How does a small protein hold on to a surface made largely of loops? Our site offers an aromatic ring and a couple of prolines, set among acidic side chains, asparagines and exposed backbone. A partner has to cover the greasy parts while replacing the hydrogen bonds that the polar parts would otherwise make with water.

The target is a cyanovirin-N domain-containing protein from Pleosporales fungi, possibly just one domain of it: MYPSRAFNSTLLLSVIPNLVFSSPLAPTLARRQDTVIANFQLLGPDADCFNFSFDGNTFSATCVSVEGTPAFSRIDLDACITNDNGNMVYRFNPQTQGGNAFSSCSDCTLNSNTLDLTCSNCATISEGFHLSTINLDGTTADNGHGVFIRDNGKLSCRAPIAA

We start from this 85-residue minibinder: ESFEDAFDDIEEVERMIEELKKKKGIKASFEAEYEDDEEEGPSVRIKAYIPKPDDVKVDEVFTNVARLRKFLRIFKKILRKLLSQ

In silico complex, binder last:
């Protein structure tokens, strides 16, 4: 086992031998509930979601859990969408992208048939405004960011794992 | 595909809602209203409710037939589970 961390390795191997503290190692790892993804697409053939809405910075839907139970949930899209000079983009690199798109994007409308979210006024660096559209149904397993459904039917817009 | 393709599914949901009330005593509701607006085109408004513990609340206007039909499939699946318990 390497004493200095190989950050390109999976953390699944990193813990165990030498260790240890009286305190648990849990603070350095995300809880597994956030990693159990039932579906990466809200409108996909295997996803059972309906009653979509957007207000302020909050996106909500009812999705059916893997157990067959409907679950209503809300997520704060400011956690995963940033305004990049008038363009809403997903927060792929949380170290360089701060999120909080809806503090500077306004006049937003959700198309519940496509999950396109359009804001007429996203502030730019030069004090102007741009019209911007981001699709909330574009998350894939390879993306790792965006809106997806956990196995309990709750929406998630996964925050970066705290160090 | 037209909204009329969904009317049989709507009627089936209405029958399942009545069965749920009679067989399980669950006070659920379902209402569908079709409108064909000259400027905005056809649409169906769905108002639906299933009480706690499921606590399903729907008030949605469907302007896309495929989305309406998917909703009806999902809603029937929920109702079938409740009827089977």
């Amino acid at each position: 086992m390497y004493p200095s961390r190989a950050f390109n390795s999976t953390l699944l191997l990193s813990v165990i031998p030498n260790l240890v503290f009286s305190s648990p190692l849990a603070p350095t790892l995300a809880r597994r509930q956030d990693t159990v993804i039932a579906n990466f697409q809200l409108l996909g053939p295997d996803a059972d979601c309906f009653n979509f809405s957007f207000d302020g910075n909050t996106f909500s839907a009812t999705c059916v859990s893997v157990e067959g139970t409907p679950a209503f949930s809300r997520i704060d899209l400011d956690a995963c969408i940033t305004n990049d000079n008038g363009n809403m983009v997903y927060r792929f690199n949380p170290q360089t992208q701060g999120g909080n798109a809806f503090s500077s994007c306004s006049d937003c409308t959700l198309n519940s048939n496509t999950l396109d979210l359009t804001c007429s006024n996203c502030a730019t660096i030069s004090e102007g405004f741009h019209l911007s559209t981001i699709n909330l149904d574009g998350t894939t397993a390879d993306n790792g960011h965006g809106v997806f459904i956990r196995d309990n039917g709750k929406l998630s817009c996964r925050a970066p794992i705290a160090a | 595909e037209s909204f009329e393709d969904a009317f049989d599914d709507i009627e089936e949901v209405e029958r399942m809602i009545e069965e749920l009330k009679k067989k399980k005593g669950i006070k659920a509701s379902f209402e569908a209203e079709y409108e064909d607006d000259e400027e905005e085109g056809p649409s169906v408004r769905i108002k639906a409710y299933i009480p706690k513990p499921d606590d399903v609340k729907v008030d949605e206007v469907f302007t896309n037939v495929a989305r309406l039909r998917k909703f009806l499939r999902i809603f029937k699946k929920i109702l079938r589970k409740l009827l089977s318990q």

Every structure and binding outcome here is a computed prediction, not a measurement.

In the starting model, the binder's third strand runs past the target's Phe50 and Asn51. The following loop meets the target's Asn113, and the binder's second helix stretches across Asp48 and Phe50 toward the target's Glu67 to Pro70. All mutations are in the binder, and each mutant is built on and compared with the baseline, our best design up to that point.

## Mutant 1: positions 59 and 71

We begin with p.Asp59Tyr and p.Phe71Ala, which together score far below the baseline. In the original, Asp59 on the strand only grazes the target's Asn51, while Phe71 on the helix rests against the target's Phe50. The mutant cannot be placed reliably. Losing the aromatic contact is a plausible cause, but we cannot separate it from the new tyrosine.

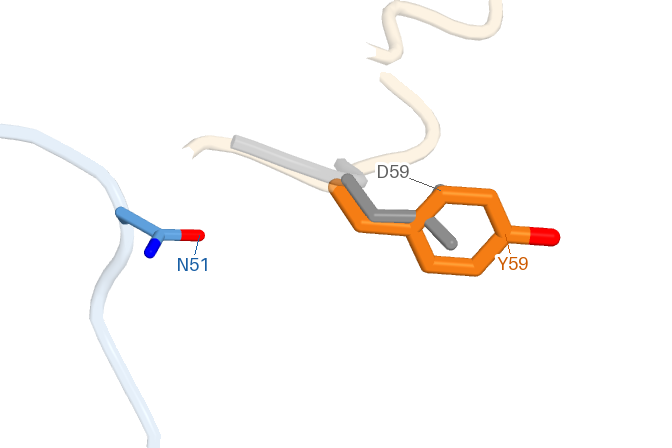
The p.Asp59Tyr mutation near target Asn51, overlaid on the baseline pose, with the old side chain gray, the new one orange and the target blue. Each close-up shows one of several predicted models, with close polar atoms joined by dashes; a bond that most other predictions lack is treated as absent in the text.

## Mutant 2: position 56

Next comes p.Val56Gln, and it scores far below the baseline. This strand valine touches the target's Phe50 and Pro70, both nonpolar. With glutamine, no dependable binding mode emerges. Presumably a longer, polar side chain is a poor fit between those rings.

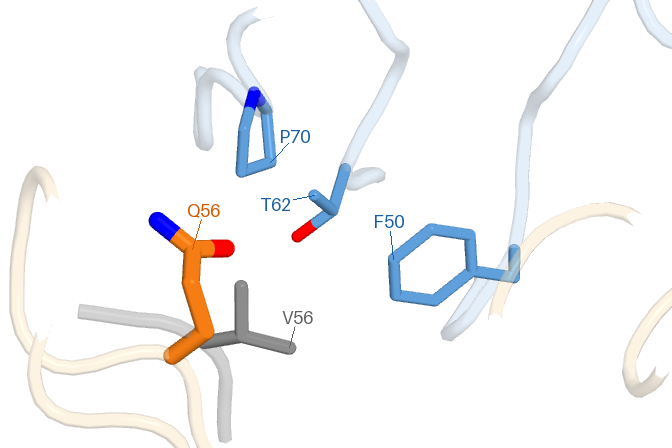
The p.Val56Gln mutation overlaid on the baseline pose, with target Phe50, Thr62 and Pro70.

## Mutant 3: positions 67 and 71

Two helix mutations, p.Arg67Gln and p.Phe71Met, give a score far below the baseline. Each new residue keeps its predecessor's partner, the target's Asn113 and Phe50 respectively. Yet the binder shifts: its Pro53 arrives at the target's Thr69 and Pro70, while its Asp54 leaves Pro70 and its Asn64 leaves Asn113. Keeping the same neighbors, it seems, does not guarantee the same fit.

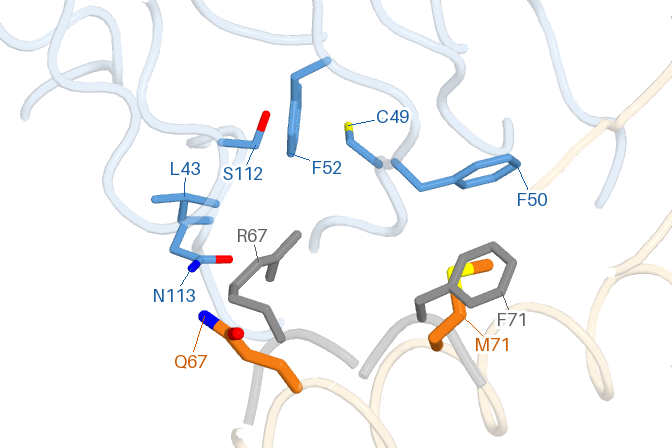
The p.Arg67Gln and p.Phe71Met mutations, with target residues including Leu43, Phe50 and Asn113.

## Mutant 4: positions 60 and 61

Now take p.Glu60Gln with p.Val61Asn, both on the strand. The pair scores above the baseline. Gln60 keeps glutamate's hydrogen bond to the backbone of the target's Asn51. Asn61 bonds through its backbone to the target's Asn113, where valine had no steady contact.

The binder's Asp59 and Asn64 also gain backbone hydrogen bonds, to Asn51 and Asn113 respectively, although its Ile78 and Lys81 lose contact with the target's Val64 and Gly68. Better backbone alignment may explain the gain, as may shedding a negative charge near an acidic site. We carry both mutations forward.

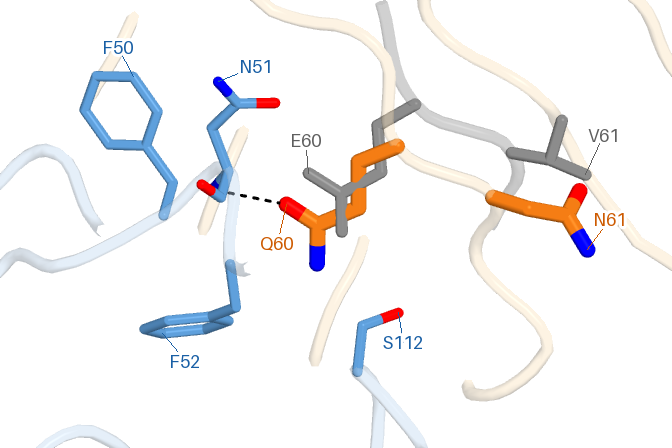
The p.Glu60Gln and p.Val61Asn mutations, with target Phe50, Asn51, Phe52 and Ser112.

## Mutant 5: position 64

With p.Asn64Gly, the design scores about level with the baseline. This loop asparagine both leans on the target's Asn113 and bonds to it through the backbone. Glycine gives up the first contact and keeps the second, suggesting that the backbone does the useful work. The baseline retains Asn64.

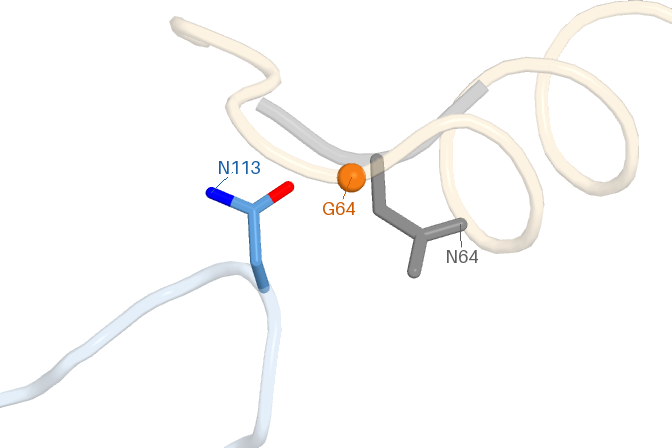
The p.Asn64Gly mutation beside target Asn113.

## Mutant 6: position 67

The single mutation p.Arg67Ala scores below the baseline. From the helix, arginine reaches the target's Leu43 and donates a hydrogen bond to the backbone of Asn113. Alanine only brushes Asn113. It probably lacks both the length and the polar tip this position uses.

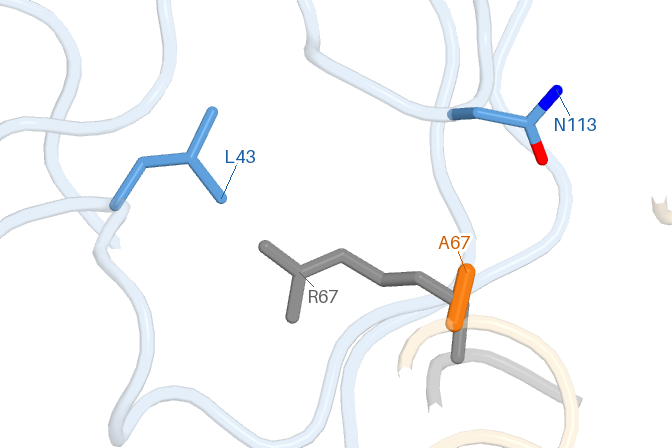
The p.Arg67Ala mutation, with target Leu43 and Asn113.

## Mutant 7: positions 62 and 63

Combining p.Phe62Leu and p.Thr63Gln puts the score far below the baseline. Phe62, ending the strand, hardly meets the target's Asn113, but Thr63 in the loop bonds to it through both backbone and side chain. The mutant's placement is uncertain. I would suspect the loss of threonine's short hydroxyl-bearing side chain, though the leucine may contribute.

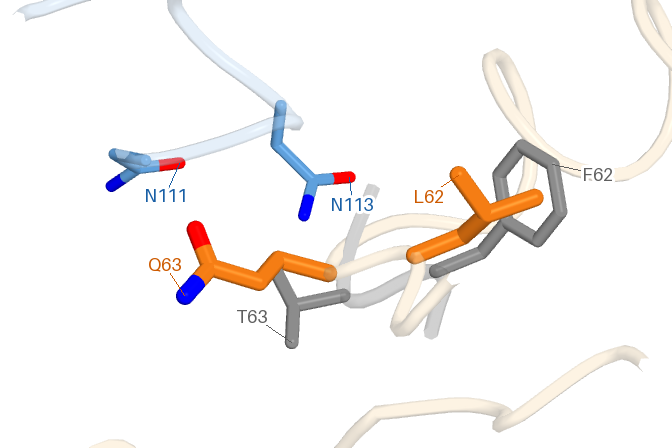
The p.Thr63Gln and p.Phe62Leu mutations overlaid on the baseline pose, with target Asn111 and Asn113.

## Mutant 8: position 81

Here p.Lys81Glu reverses a charge late in the helix, and the result scores far below the baseline. Lysine donates hydrogen bonds to the target's Thr69 and the backbone of its Glu67. Glutamate holds no lasting contact, and the binder's Asp54 also slips off the target's Pro70. A carboxylate cannot donate to a backbone carbonyl, and Glu67 may repel it too.

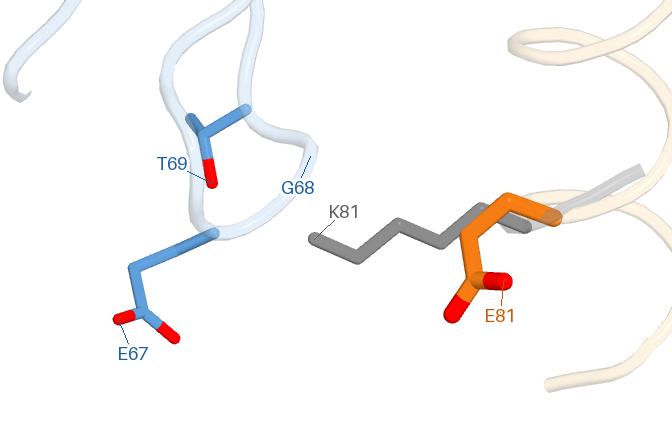
The p.Lys81Glu mutation, with target Glu67, Gly68 and Thr69.

## Mutant 9: position 70

On the same helix, p.Lys70Tyr scores below the baseline. Lysine hydrogen-bonds to the backbone of the target's Gly44 and Ala47, whereas tyrosine simply lies against Pro45. That ring contact apparently does not repay the lost bonds.

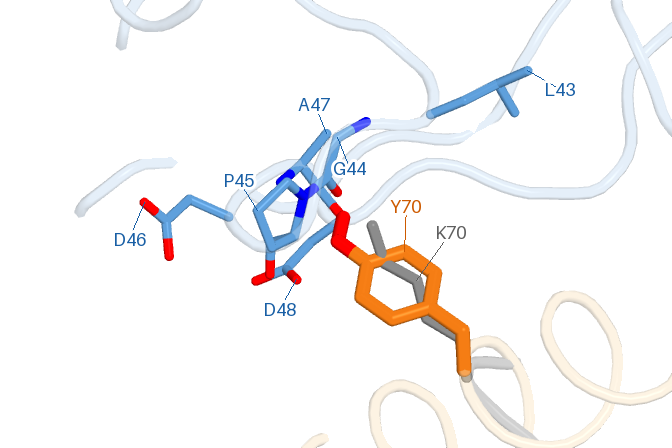
The p.Lys70Tyr mutation beside the target loop from Leu43 to Asp48.

## Mutant 10: positions 60 and 63

Shortening two side chains, with p.Gln60Ala and p.Thr63Ser, yields a mutant that scores far below the baseline. Gln60 had bonded to the backbone of the target's Asn51, and Thr63 to Asn113; now there is no trustworthy arrangement to inspect. Alanine has no amide to offer, and serine keeps a hydroxyl but lacks the methyl that helps orient it. Either could matter.

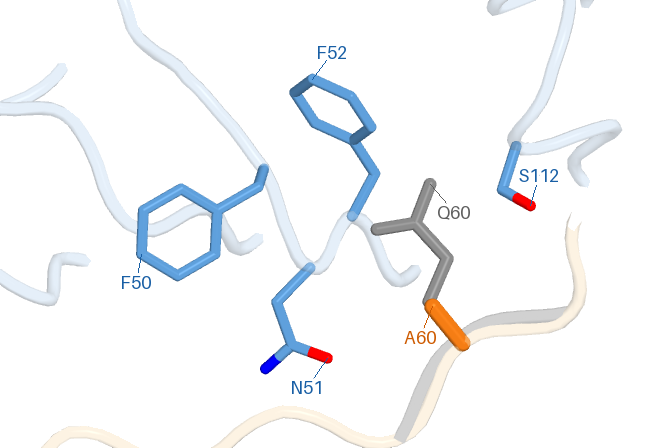
The p.Gln60Ala mutation overlaid on the baseline pose, with target Phe50, Asn51, Phe52 and Ser112.

## Mutant 11: positions 58 and 71

What about p.Val58Phe with p.Phe71Leu? This mutant scores far below the baseline. Both positions still touch the target's Phe50, but position 58 on the strand loses Asn51, and the binder sits in a different orientation. Since all these side chains are hydrophobic, the likely issue is their shape.

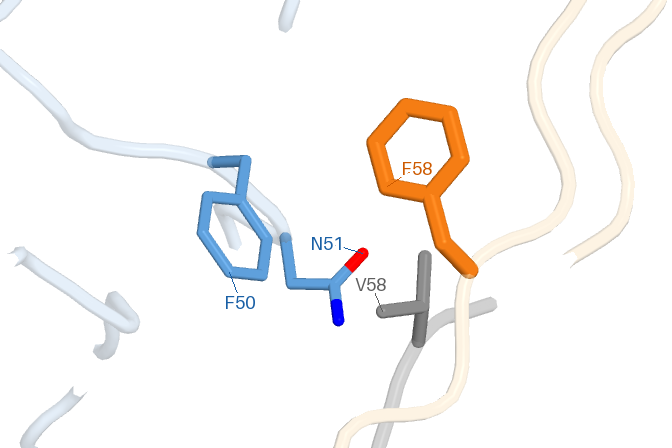
The p.Val58Phe mutation, with target Phe50 and Asn51.

## Mutant 12: position 62

Enlarging a strand residue with p.Phe62Trp gives a score below the baseline. Old and new rings alike only skim the target's Asn113, so the contacts do not explain the drop.

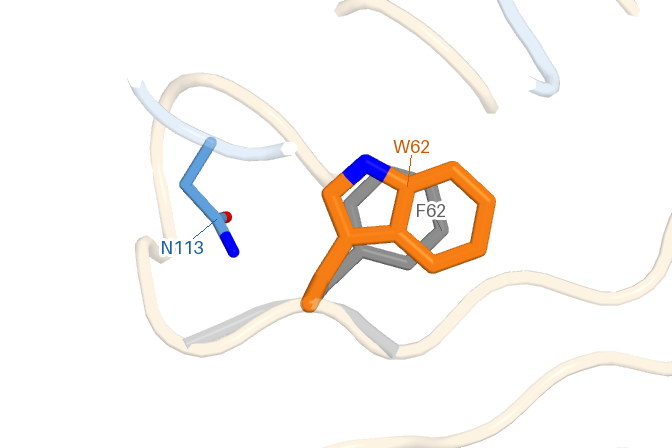
The p.Phe62Trp mutation near target Asn113.

## Mutant 13: positions 71 and 78

The helix pair p.Phe71Arg and p.Ile78Leu scores far below the baseline. Both original residues cover the target's Phe50, and Ile78 also reaches its Pro70. The mutant finds no convincing position. Putting a charge on that nonpolar patch looks costly, although leucine's different branching remains a possible cause.

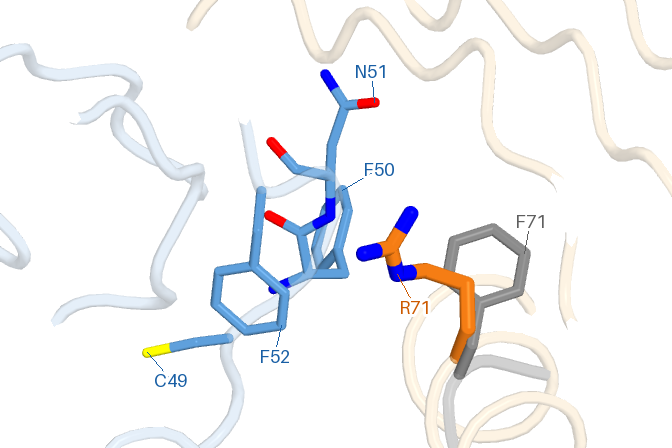
The p.Phe71Arg mutation overlaid on the baseline pose, with target Cys49 through Phe52.

## Mutant 14: positions 59 and 71

We try p.Asp59Leu alongside p.Phe71Trp, and the score falls far below the baseline. In this baseline, Asp59 makes a backbone hydrogen bond to the target's Asn51, and Phe71 sits against Phe50. The mutant's binding mode is unresolved. Tryptophan may be too bulky, or leucine may disturb the strand.

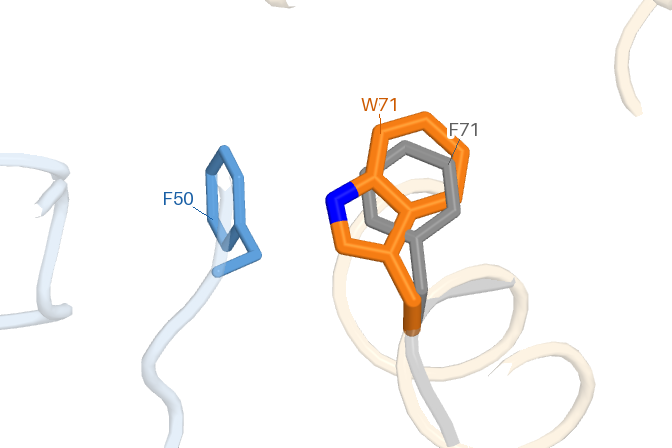
The p.Phe71Trp mutation overlaid on the baseline pose, with target Phe50.

## Mutant 15: positions 54 and 74

Now p.Asp54Phe in a loop joins p.Ile74Ala in the helix, and the mutant scores above the baseline. Aspartate touched only the target's Pro70; phenylalanine covers its Thr69 as well. Ala74, though smaller than isoleucine, still meets the target's Asp48 and Phe50.

Nearby, the binder's Arg73 gains hydrogen bonds to the backbone of the target's Pro45 and Ala47, and its Lys77 settles against Asp48. Meanwhile, the binder's Asp59 and Gln60 lose their bonds to Asn51. Perhaps alanine lets the helix sit closer while the new ring adds nonpolar contact, but neither is tested alone. Both enter the baseline.

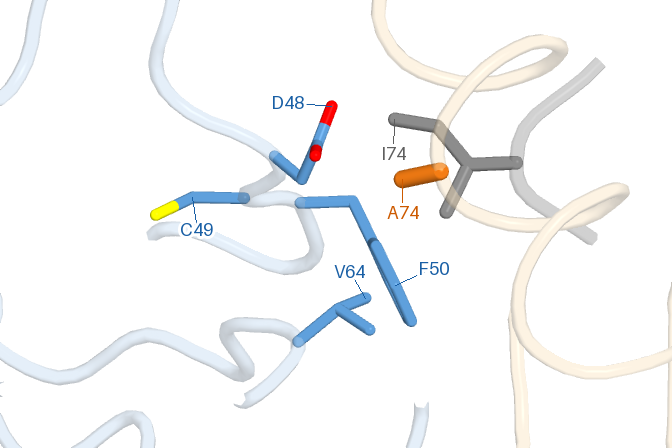
The p.Ile74Ala mutation, with target Asp48, Cys49, Phe50 and Val64.

## Mutant 16: position 70

Back on the helix, p.Lys70Gln scores above the baseline. By now, Lys70 lies against the target's Pro45 and forms a salt bridge with Asp137. Glutamine gives up that bridge, keeps Pro45 and restores the hydrogen bonds to the backbone of Gly44 and Ala47. Recall that tyrosine also touched Pro45 but missed those bonds, so satisfying this backbone seems to matter more than charge. We keep Gln70.

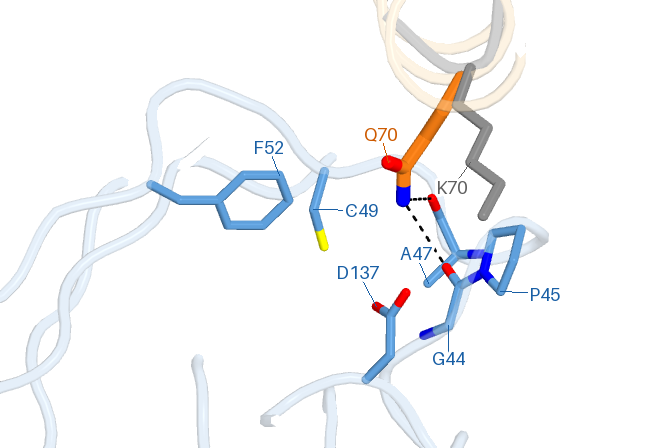
The p.Lys70Gln mutation, with target residues including Gly44, Pro45, Ala47 and Asp137.

## Mutant 17: positions 71 and 73

Together, the helix mutations p.Phe71Lys and p.Arg73Ser score far below the baseline. Phe71 had contacted the target's Phe50, while Arg73 bonded to the target backbone from Pro45 to Ala47 and formed a salt bridge with Asp48. No reliable complex is predicted. Lysine is probably a poor partner for the ring and serine too short for the loop, but we cannot divide the blame.

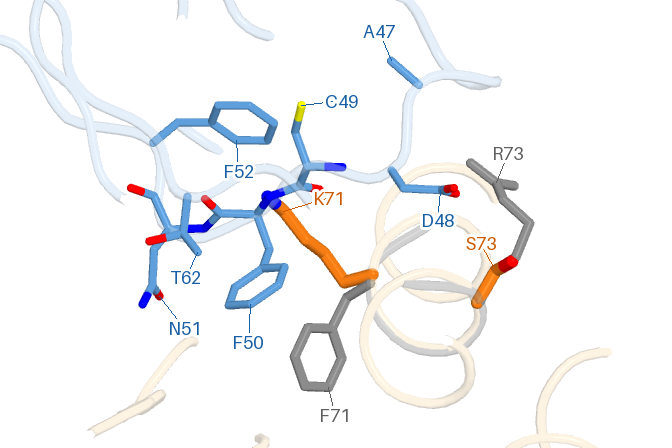
The p.Arg73Ser and p.Phe71Lys mutations overlaid on the baseline pose, with target residues including Ala47, Asp48 and Phe50.

## What this target wants

Our best design is mutant 16, carrying p.Asp54Phe, p.Glu60Gln, p.Val61Asn, p.Lys70Gln and p.Ile74Ala. It scores far above the starting design, with a confidently predicted interface.

Its sequence is: ESFEDAFDDIEEVERMIEELKKKKGIKASFEAEYEDDEEEGPSVRIKAYIPKPFDVKVDQNFTNVARLRQFLRAFKKILRKLLSQ

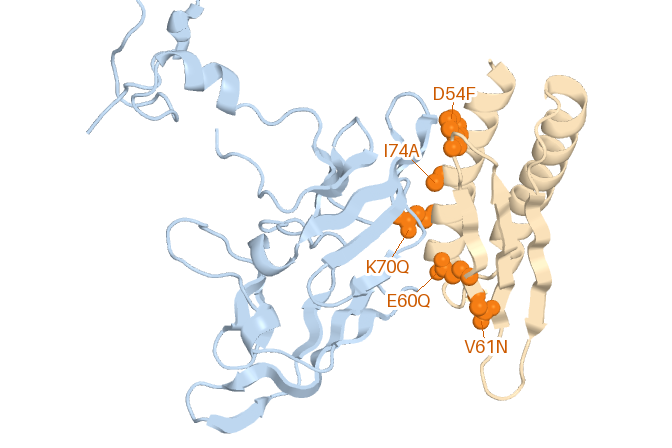
The whole final complex, with the target pale blue, the binder pale orange and side chains that differ from the start as orange spheres.

So what do the predictions favor? At the center, they favor a closely fitted nonpolar surround for the target's Phe50, built from the binder's Val56, Val58, Phe71, Ala74 and Ile78, with Phe54 extending it over the target's Thr69 and Pro70. Every mutant that replaces Phe71 scores far lower, though each carries a second mutation.

Around that center, they favor hydrogen-bond donors. The binder's Gln70 and Arg73 serve the target backbone from Gly44 to Ala47, its Arg73 and Lys77 pair with Asp48, and its Lys81 reaches the target's Glu67 backbone. The binder's Lys57 holds Asn51 through its backbone. The target's Asn113 is held by the backbone at binder positions 61, 63 and 64, by Thr63's hydroxyl and by the long Arg67, which also pairs with the target's Asp137. The side chain at binder position 64 appears dispensable.

The predictions argue against glutamine at binder position 56, tryptophan at 62, alanine at 67, tyrosine at 70 and an acid at 81. They favor keeping the center snug and nonpolar, and giving the exposed backbone around it side chains that can reach it and donate a hydrogen bond.